# Fitting an antibody Fv to a pyrophosphatase

A phenylalanine at the end of a helix is the landmark of this site on the target, a pyrophosphatase. Beside it lie a tyrosine, an arginine and a lysine, with several acidic residues on nearby helices.

Target sequence: MDDDAPLTLDDLTERVEAISALYARKFAVERDPDWFMLKLAEEVGELTQAFLVATGRTRPRGDAPSGAAPDGATGRDGAASPLADEVADVLAHLLLLARSLGVDVAAAVRRKWLVWEAELSGRSPR

Starting Fv: VH: QITLKESGPTLVKPTQTLTLTCTVSGFSIKNKIFHWIRQPPGKALEWLGVIFYDGGTNYNAAFMSRLTITKDNSKNQVVLTMNNMDPVDTATYYCARERDPFSSGLYWGQGTLVTVSS VL: DIQMTQSPSSLSASVGDRVTITCKASQDIDKYLAWYQQKPGKAPKLLIYDATSRETGVPDRFSGSGYGTDFTFTISSLQPEDIATYFCQQGYPVPFTFGQGTKLEIK

Predicted structure:
């Protein structure tokens, strides 16, 4: 039934790292500390652009007419989309950066965010 | 139909700068990796360089001082610029796209012969 | 740079013959070898990637084998339209390097 067990953050991180490392070896790309940070910043820029397109917000050009009403702004159906692809790129590069810095993402999120889960249940000693 | 087509001058004088354009049809170049490769007459193919998704490049050390590869996503074009041409640079020049960045294999354009002579 | 040594440089065979071409890499390139067919005045056409995987639309008579440094390309039953130059390419890492080619002719 579960042919593929759900991906954990650790599984996803190591699989993305293996892919990134293979790429870097093939193309002789040096993945130094700055590379990881700058790649993440670039992908956030790509995500921003995809978001503006998906919501009908395109940059006006001197010769570009404004288009029709923005349709498909809620294009988060189950199908692949440019926005979903950019979200995947941002997450992958965030995980790579975190790994390169020795950050345990799950532990960091647990410490910073999940400490407040008790407020949602009204105080559950566990 | 996916095609790669190289265009530019077929004759260049020594010391001049060569500019070749690879025009891509059938898909967007934005998320693809492209190479330039040349074949001098009767000799083995020579890899010149690669341009990545983000416009970053890596060049063959033998050519890097006079070689520039750029992309224009709006025109769907990849451009090779090579300075200070010499008769030994006479070759057929190809642009090529990665089949898959994580495997071997390229899809090639038709090539364009560039002759460098006085 | 990784040197690719291809043999033979030329080959003459009859229709229906089995044809074998080899490439040796000067260093271990894992599976990352491609084979191409190039006809005069035409673009190279990818036949085999990752040493053994046949590209979509390539006839079953074309095959590749090998791993590491020694690679073999085979046409199991030569056809008239197979007249071309064949060459290998290492794809790991850049700079990519190429075999010098094998010119295949029909007797």
């Amino acid at each position: 039934m579960d042919d593929d067990a759900p991906l954990t953050l650790d599984d996803l991180t190591e699989r993305v790292e293996a892919i990134s490392a293979l790429y870097a070896r093939k193309f002789a790309v040096e993945r130094d500390p700055d590379w990881f940070m700058l790649k993440l910043a670039e992908e956030v820029g790509e995500l921003t652009q995809a978001f503006l397109v998906a919501t009908g917000r395109t940059r006006p050009r001197g010769d570009a007419p404004s288009g029709a009403a923005p349709d498909g702004a809620t294009g988060r159906d189950g199908a692949a989309s440019p926005l979903a692809d950019e979200v995947a790129d941002v997450l992958a590069h965030l995980l790579l950066l975190a790994r390169s810095l020795g950050v345990d993402v799950a532990a960091a999120v647990r410490r910073k965010w999940l400490v407040w889960e008790a407020e949602l249940s009204g105080r559950s000693p566990r | 139909q996916i095609t790669l087509k190289e265009s530019g001058p077929t004759l260049v004088k020594p010391t001049q700068t060569l500019t070749l354009t690879c025009t891509v049809s059938g898909f967007s170049i934005k998320n693809k990796i492209f190479h330039w490769i040349r074949q001098p007459p009767g000799k083995a193919l020579e890899w010149l360089g690669v341009i990545f998704y983000d416009g970053g490049t890596n060049y063959n050390a033998a050519f890097m001082s006079r070689l520039t590869i750029t992309k224009d996503n709006s025109k769907n074009q990849v451009v090779l610029t090579m300075n200070n041409m010499d008769p030994v640079d006479t070759a057929t020049y190809y642009c090529a796209r990665e089949r898959d960045p994580f495997s071997s294999g390229l899809y090639w354009g038709q090539g364009t012969l560039v002759t460098v002579s006085s | 740079d990784i040197q690719m040594t291809q043999s033979p440089s030329s080959l003459s065979a009859s229709v229906g013959d089995r044809v074998t071409i080899t490439c040796k890499a000067s260093q271990d390139i894992d599976k990352y070898l491609a084979w191409y067919q190039q006809k005069p005045g035409k673009a190279p056409k990818l036949l085999i990637y990752d040493a053994t995987s046949r590209e979509t639309g390539v006839p079953d008579r074309f095959s590749g084998s090998g791993y590491g440094t020694d690679f073999t390309f085979t046409i199991s039953s030569l056809q008239p339209e197979d007249i071309a130059t064949y060459f290998c390419q290492q794809g790991y890492p850049v700079p990519f390097t190429f075999g010098q080619g094998t010119k295949l002719e029909i007797k």

Every structure here is predicted, and every verdict on binding is computed from those structures rather than measured. Binder residues carry VH or VL and are numbered sequentially along each chain, while residues without a prefix belong to the target. Each variant is compared with the template, the best design up to that point.

## The third loops and the target helix

What does VH F102W do in CDR-H3? Predicted binding is weaker. The phenylalanine lies against I19, L22 and Y23, whereas the tryptophan variant cannot be placed reliably. The larger ring may fit this face of the helix poorly.

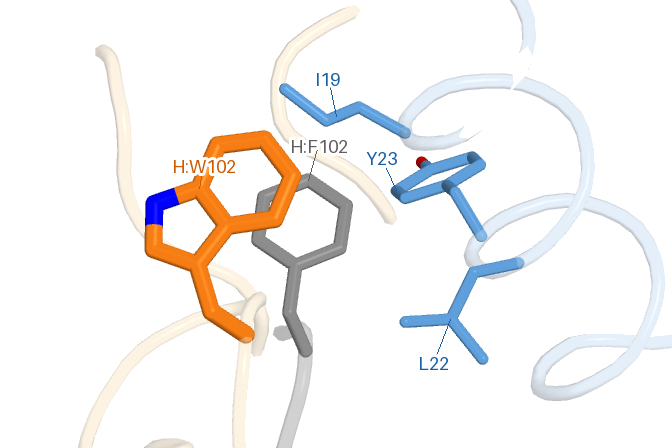
VH F102W overlaid on the template's pose near I19, L22 and Y23, with the old side chain gray, the new one orange and target residues blue. Throughout, dashed lines are the polar contacts of just the one model drawn; the text counts only contacts that most of the models share.

How does VL F96I fare in CDR-L3? It also weakens predicted binding. The original ring rests on K26, and no dependable complex emerges with isoleucine. A flat ring perhaps supports the lysine's carbon chain better than a short, branched side chain.

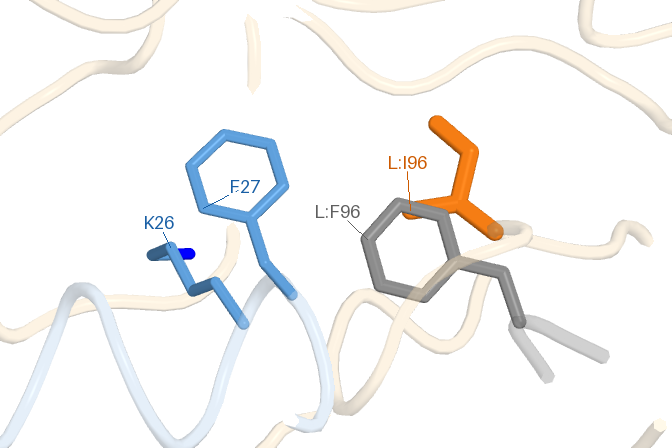
VL F96I with target K26 and F27.

What follows from VL P93L in the same loop? Predicted binding is stronger, and this variant becomes the template. Proline sat against K26, while leucine only grazes R25, K26 and A28. VL Y92 trades its packing on K26 for a backbone hydrogen bond to R25, and VH F52 loses touch with V29. Removing proline's constraint may let the loop form that bond.

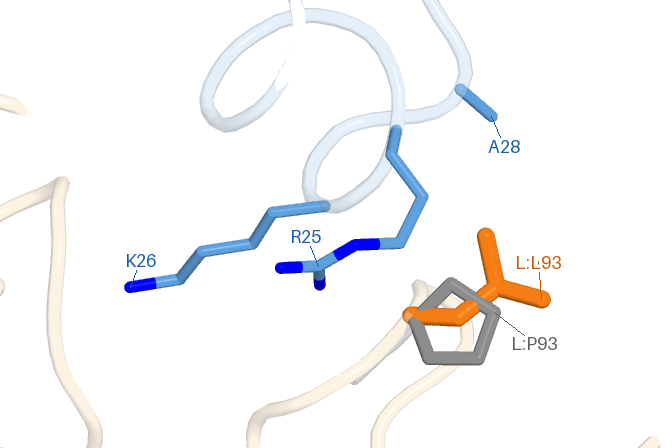
VL P93L beside target R25, K26 and A28.

## Around F27 and the charged rim

Does VH I33L in CDR-H1 make a difference? Predicted binding is about the same, so the template stays. Both isomers contact Y23 and F27, suggesting that either shape fits. VH F52 regains V29 without evident benefit.

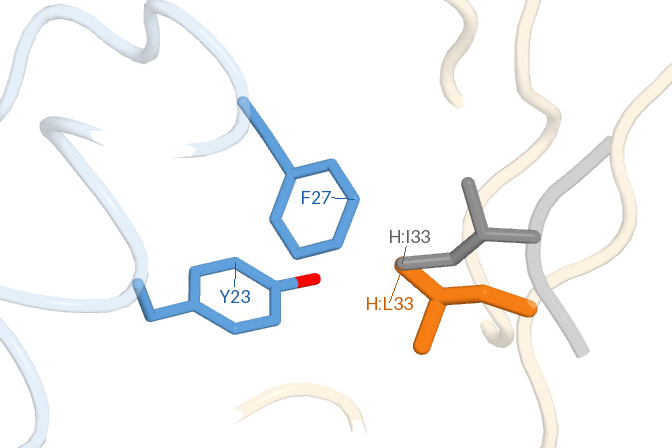
VH I33L with target Y23 and F27.

What happens with VH V50Y in CDR-H2? Predicted binding is far weaker. Valine nestles against F27, and the tyrosine variant has no trustworthy docked arrangement. Its ring probably takes space that F27 needs.

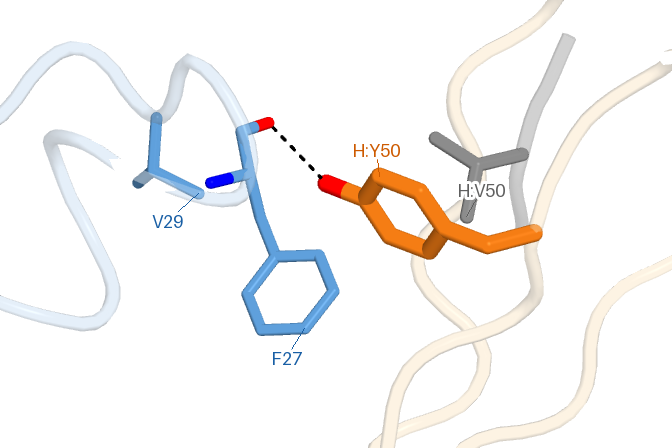
VH V50Y near target F27 and V29.

And VH D54G, further along that loop? Predicted binding holds level, and the replacement is not kept. Aspartate forms a salt bridge with K39 but also presses against the like-charged E42. Glycine gives up both and makes a backbone hydrogen bond to E42, so gains and losses may cancel.

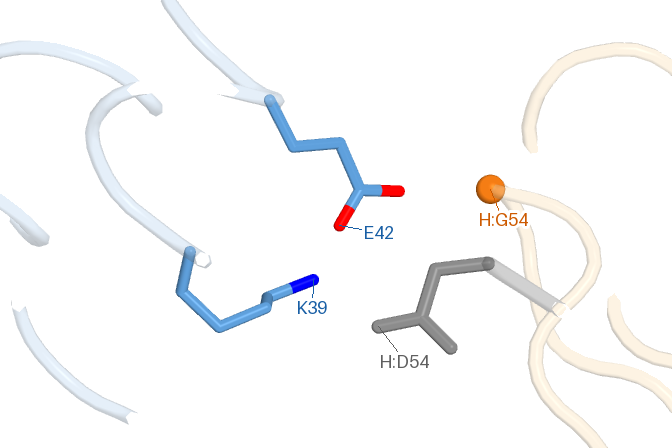
VH D54G with target K39 and E42.

What is the effect of VL V94W in CDR-L3? The variant is predicted to bind far more weakly. Valine touches F27 while its backbone hydrogen-bonds to the backbone of K26. With tryptophan the binding geometry is uncertain, plausibly because its bulk keeps the two backbones apart.

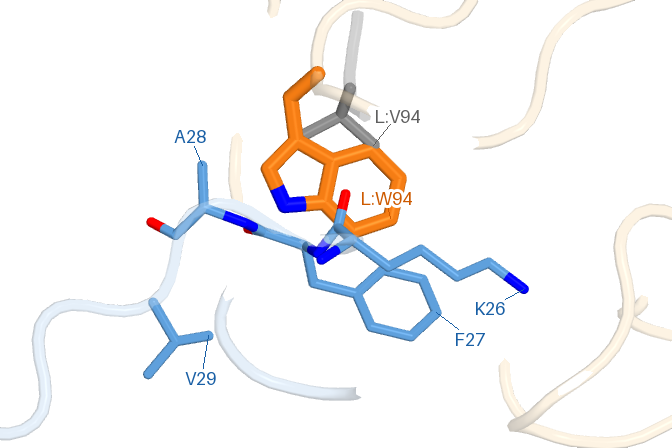
VL V94W overlaid on the template's pose near target K26, F27, A28 and V29.

What comes of VH Y53F + VH D54N + VH N58D + VL Y92Q? Predicted binding is far weaker, and no reliable pose results. In the template, VH Y53 brushes Y23 and K39, VH D54 pairs with K39, VH N58 hydrogen-bonds to the F27 backbone, and VL Y92 holds R25. Asparagine cannot keep a salt bridge, and aspartate lacks asparagine's hydrogen-bond donor, but the loss cannot be assigned to any one replacement.

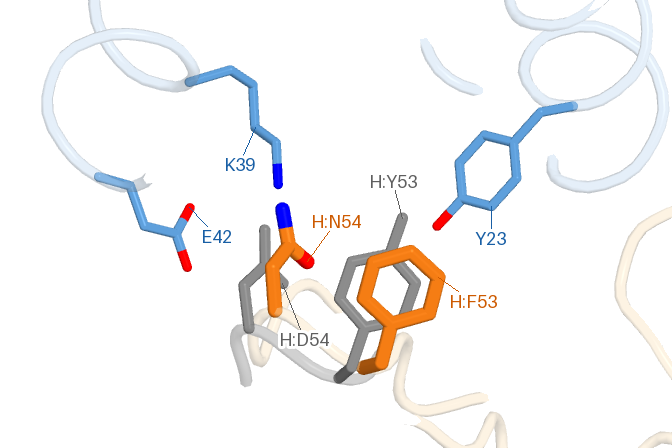
VH Y53F + VH D54N overlaid on the template's pose near target Y23, K39 and E42.

## The margins of the interface

How does VH Y53H behave by itself? Predicted binding is essentially unchanged, and tyrosine stays. Histidine keeps the faint contacts with Y23 and K39 and adds equally faint ones with E42 and E43, apparently too loose to matter.

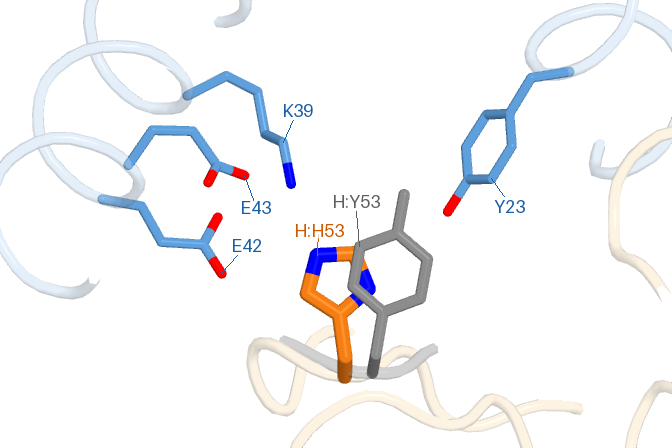
VH Y53H among target Y23, K39, E42 and E43.

What about VL G91A in CDR-L3? It leaves predicted binding where it was and is not adopted here. Both residues merely skim K26, so there seems to be room for a methyl group. Elsewhere, VH F52 picks up V29 and VH D54 stops packing against E42.

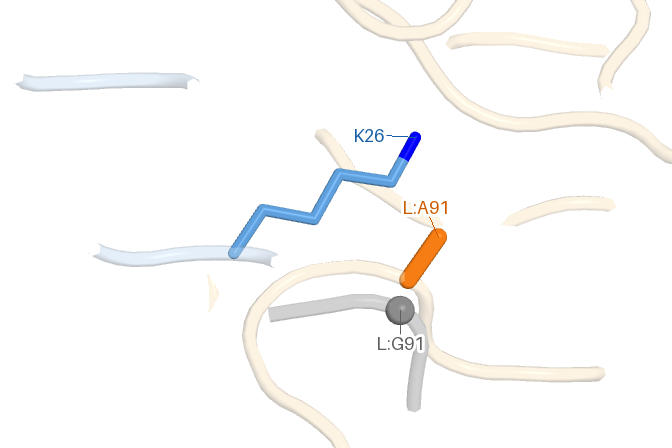
VL G91A beside target K26.

Does VL Y32W in CDR-L1 change anything? Predicted binding is much the same, and the template stands. Tyrosine hardly reaches L22 and R25, whereas tryptophan settles onto L22. The contacts do not explain why this added packing brings no gain.

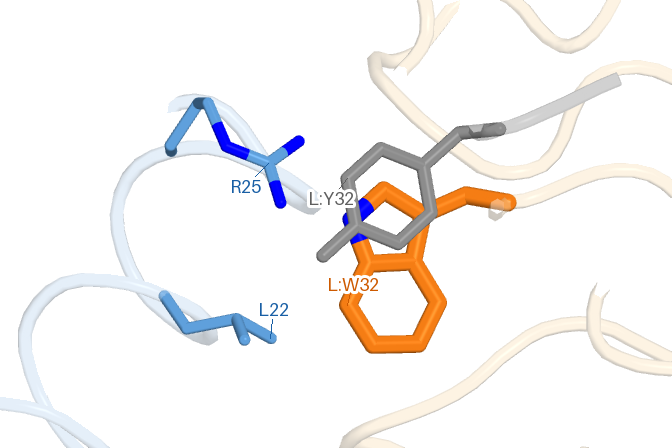
VL Y32W with target L22 and R25.

## The walls of the F27 pocket

Where does VH F52L in CDR-H2 lead? It strengthens predicted binding and is carried forward. Phenylalanine touched Y23 and F27, while leucine keeps only F27. VH Y53 now lies against Y23, VH N58 gains a hydrogen bond to the A28 backbone, and VH D54 no longer packs against E42. The smaller side chain may let its neighbors seat better.

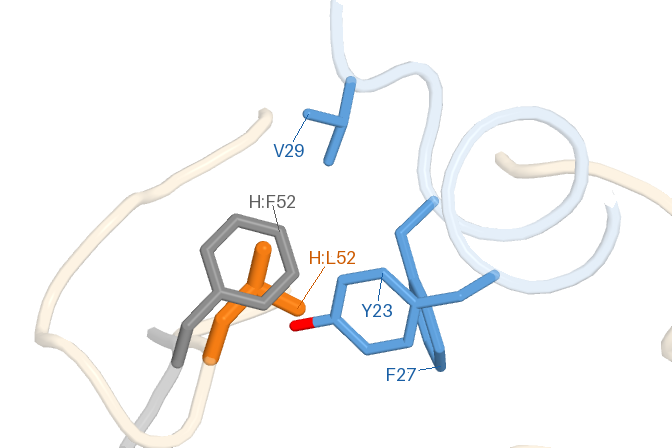
VH F52L near target Y23, F27 and V29.

How does this template respond to VL V94K? Predicted binding becomes far weaker. Lysine contacts A28 but loses both the backbone bond to K26 and the packing against F27, although VL F96 now reaches that ring. Together with the tryptophan result, this suggests a position suited to a compact, nonpolar side chain.

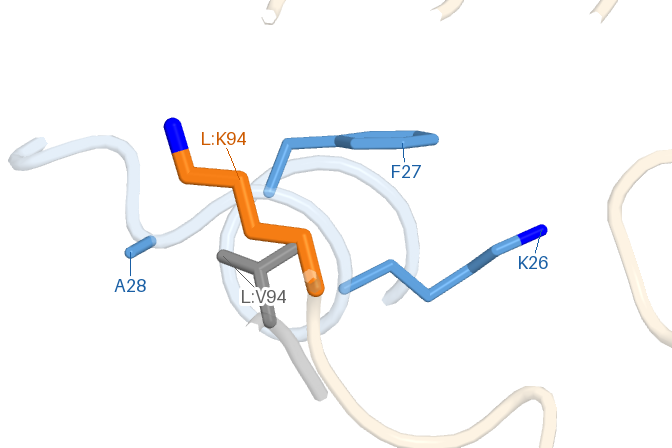
VL V94K with target K26, F27 and A28.

What do VH D54G + VH P101V + VL V94L + VL F96L do together? Binding is predicted to be weaker. VH V101 shifts from F27 to Y23, VL L94 still touches F27, and neither keeps its predecessor's backbone bond to K26. VL L96 loses K26 too. The K39 salt bridge and the bond from VH N58 to A28 disappear, while VL L93 gains packing on R25. Loosening the hold on K26 is a likely cause, though the combination cannot prove it.

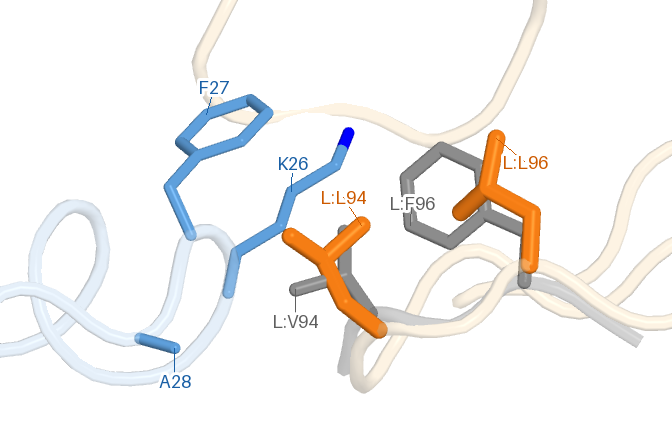
VL V94L + VL F96L near target K26, F27 and A28.

What results from VH V50A? Predicted binding weakens. Alanine does not maintain valine's contact with F27, VH P101 also slips off that ring, and VH N58 loses its bond to A28. Since tyrosine fared poorly as well, this wall appears to need an intermediate size.

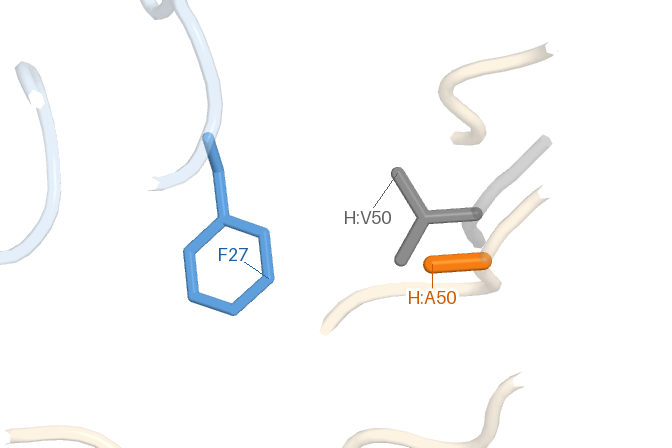
VH V50A beside target F27.

## From the acidic patch to R25

How does VH N31K + VH Y53D + VH F102M + VL G91A compare? Predicted binding is stronger, and all four replacements enter the template. In CDR-H1, VH N31 had no lasting contact, but VH K31 forms salt bridges with E43, E86 and D89. VH D53 keeps the packing against Y23 and adds a hydrogen bond to it. VH M102 retains Y23 but loses I19, and VL A91 still only skims K26. A positive charge among carboxylates is an appealing explanation, but no variant isolates it. Only VL G91A has been tried alone, with no clear effect.

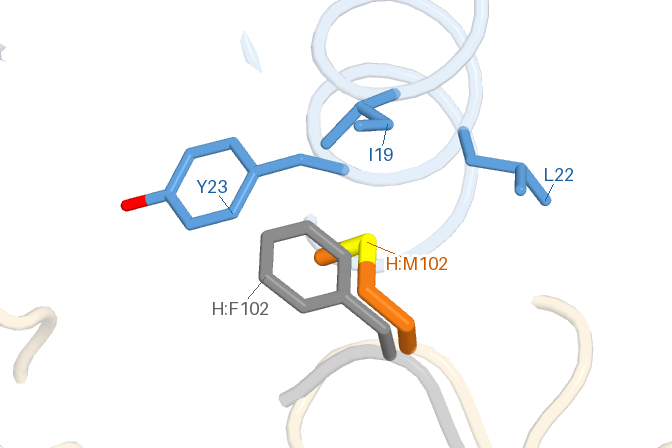
VH F102M with target I19, L22 and Y23.

What does VH I33V + VH E98N + VL Y92F + VL L93P bring? Predicted binding is weaker, so the template is retained. VH V33 still meets F27, but VH N98 loses the salt bridge to K26 and scarcely reaches F27. VL F92 lies against L22, R25 and K26 without the backbone bond to R25, and VL P93 contacts K26 while VL F96 lets go of it. VH D53 exchanges its packing on Y23 for a salt bridge with K39. The lost charge pair at K26 and the return of proline may both contribute.

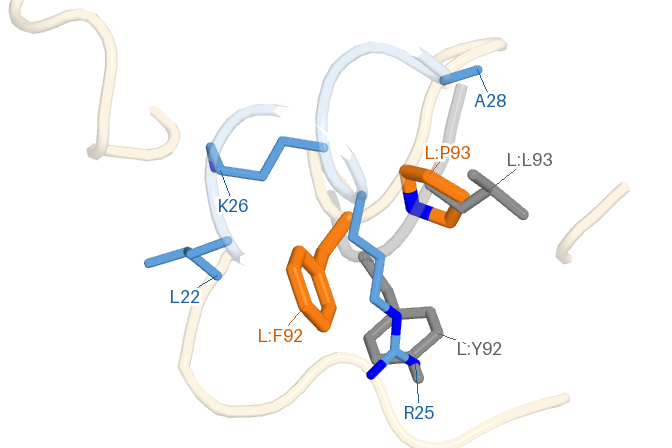
VL Y92F + VL L93P near target L22, R25, K26 and A28.

## The whole interface

The best design carries VH N31K + VH F52L + VH Y53D + VH F102M + VL G91A + VL P93L. Its interface is modelled with confidence, and its predicted binding is far stronger than that of the starting Fv.

Final Fv: VH: QITLKESGPTLVKPTQTLTLTCTVSGFSIKKKIFHWIRQPPGKALEWLGVILDDGGTNYNAAFMSRLTITKDNSKNQVVLTMNNMDPVDTATYYCARERDPMSSGLYWGQGTLVTVSS VL: DIQMTQSPSSLSASVGDRVTITCKASQDIDKYLAWYQQKPGKAPKLLIYDATSRETGVPDRFSGSGYGTDFTFTISSLQPEDIATYFCQQAYLVPFTFGQGTKLEIK

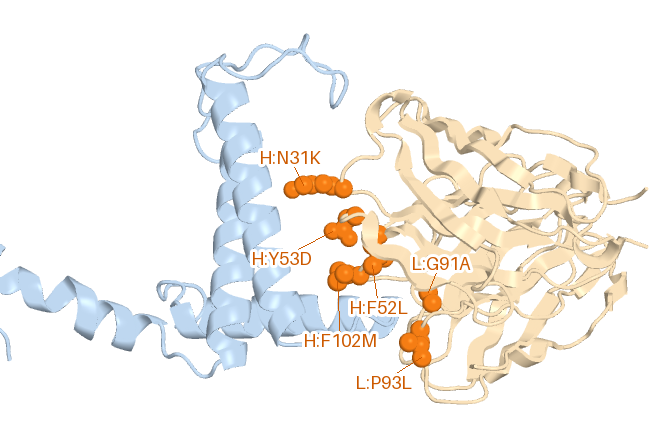
The final complex, with the target pale blue, the binder pale orange and side chains that differ from the start as orange spheres.

The predictions favor a snug, nonpolar pocket around F27, with valine at VH 50 and VL 94, leucine at VH 52, and isoleucine or leucine at VH 33. They also favor holding K26 in several ways: a negative charge at VH 98, a ring at VL 96, and backbone hydrogen bonds from VH P101, VH S103 and VL V94. VH N58 bonds to the backbone of F27 and A28, and leucine at VL 93 accompanies the bond from VL Y92 to R25.

At the rim, the favored design sets VH K30 against E46, VH K31 against E43, E86 and D89, and VH D54 against K39, while VH D53 and VH M102 cover Y23. The replacements at VH 31, 53 and 102 are supported only as a group, and VH 54 also tolerates glycine.

The predictions argue against tyrosine or alanine at VH 50, bulky or long charged side chains at VL 94, tryptophan at VH 102, isoleucine at VL 96, proline at VL 93, and combinations that strip K26 of its partners.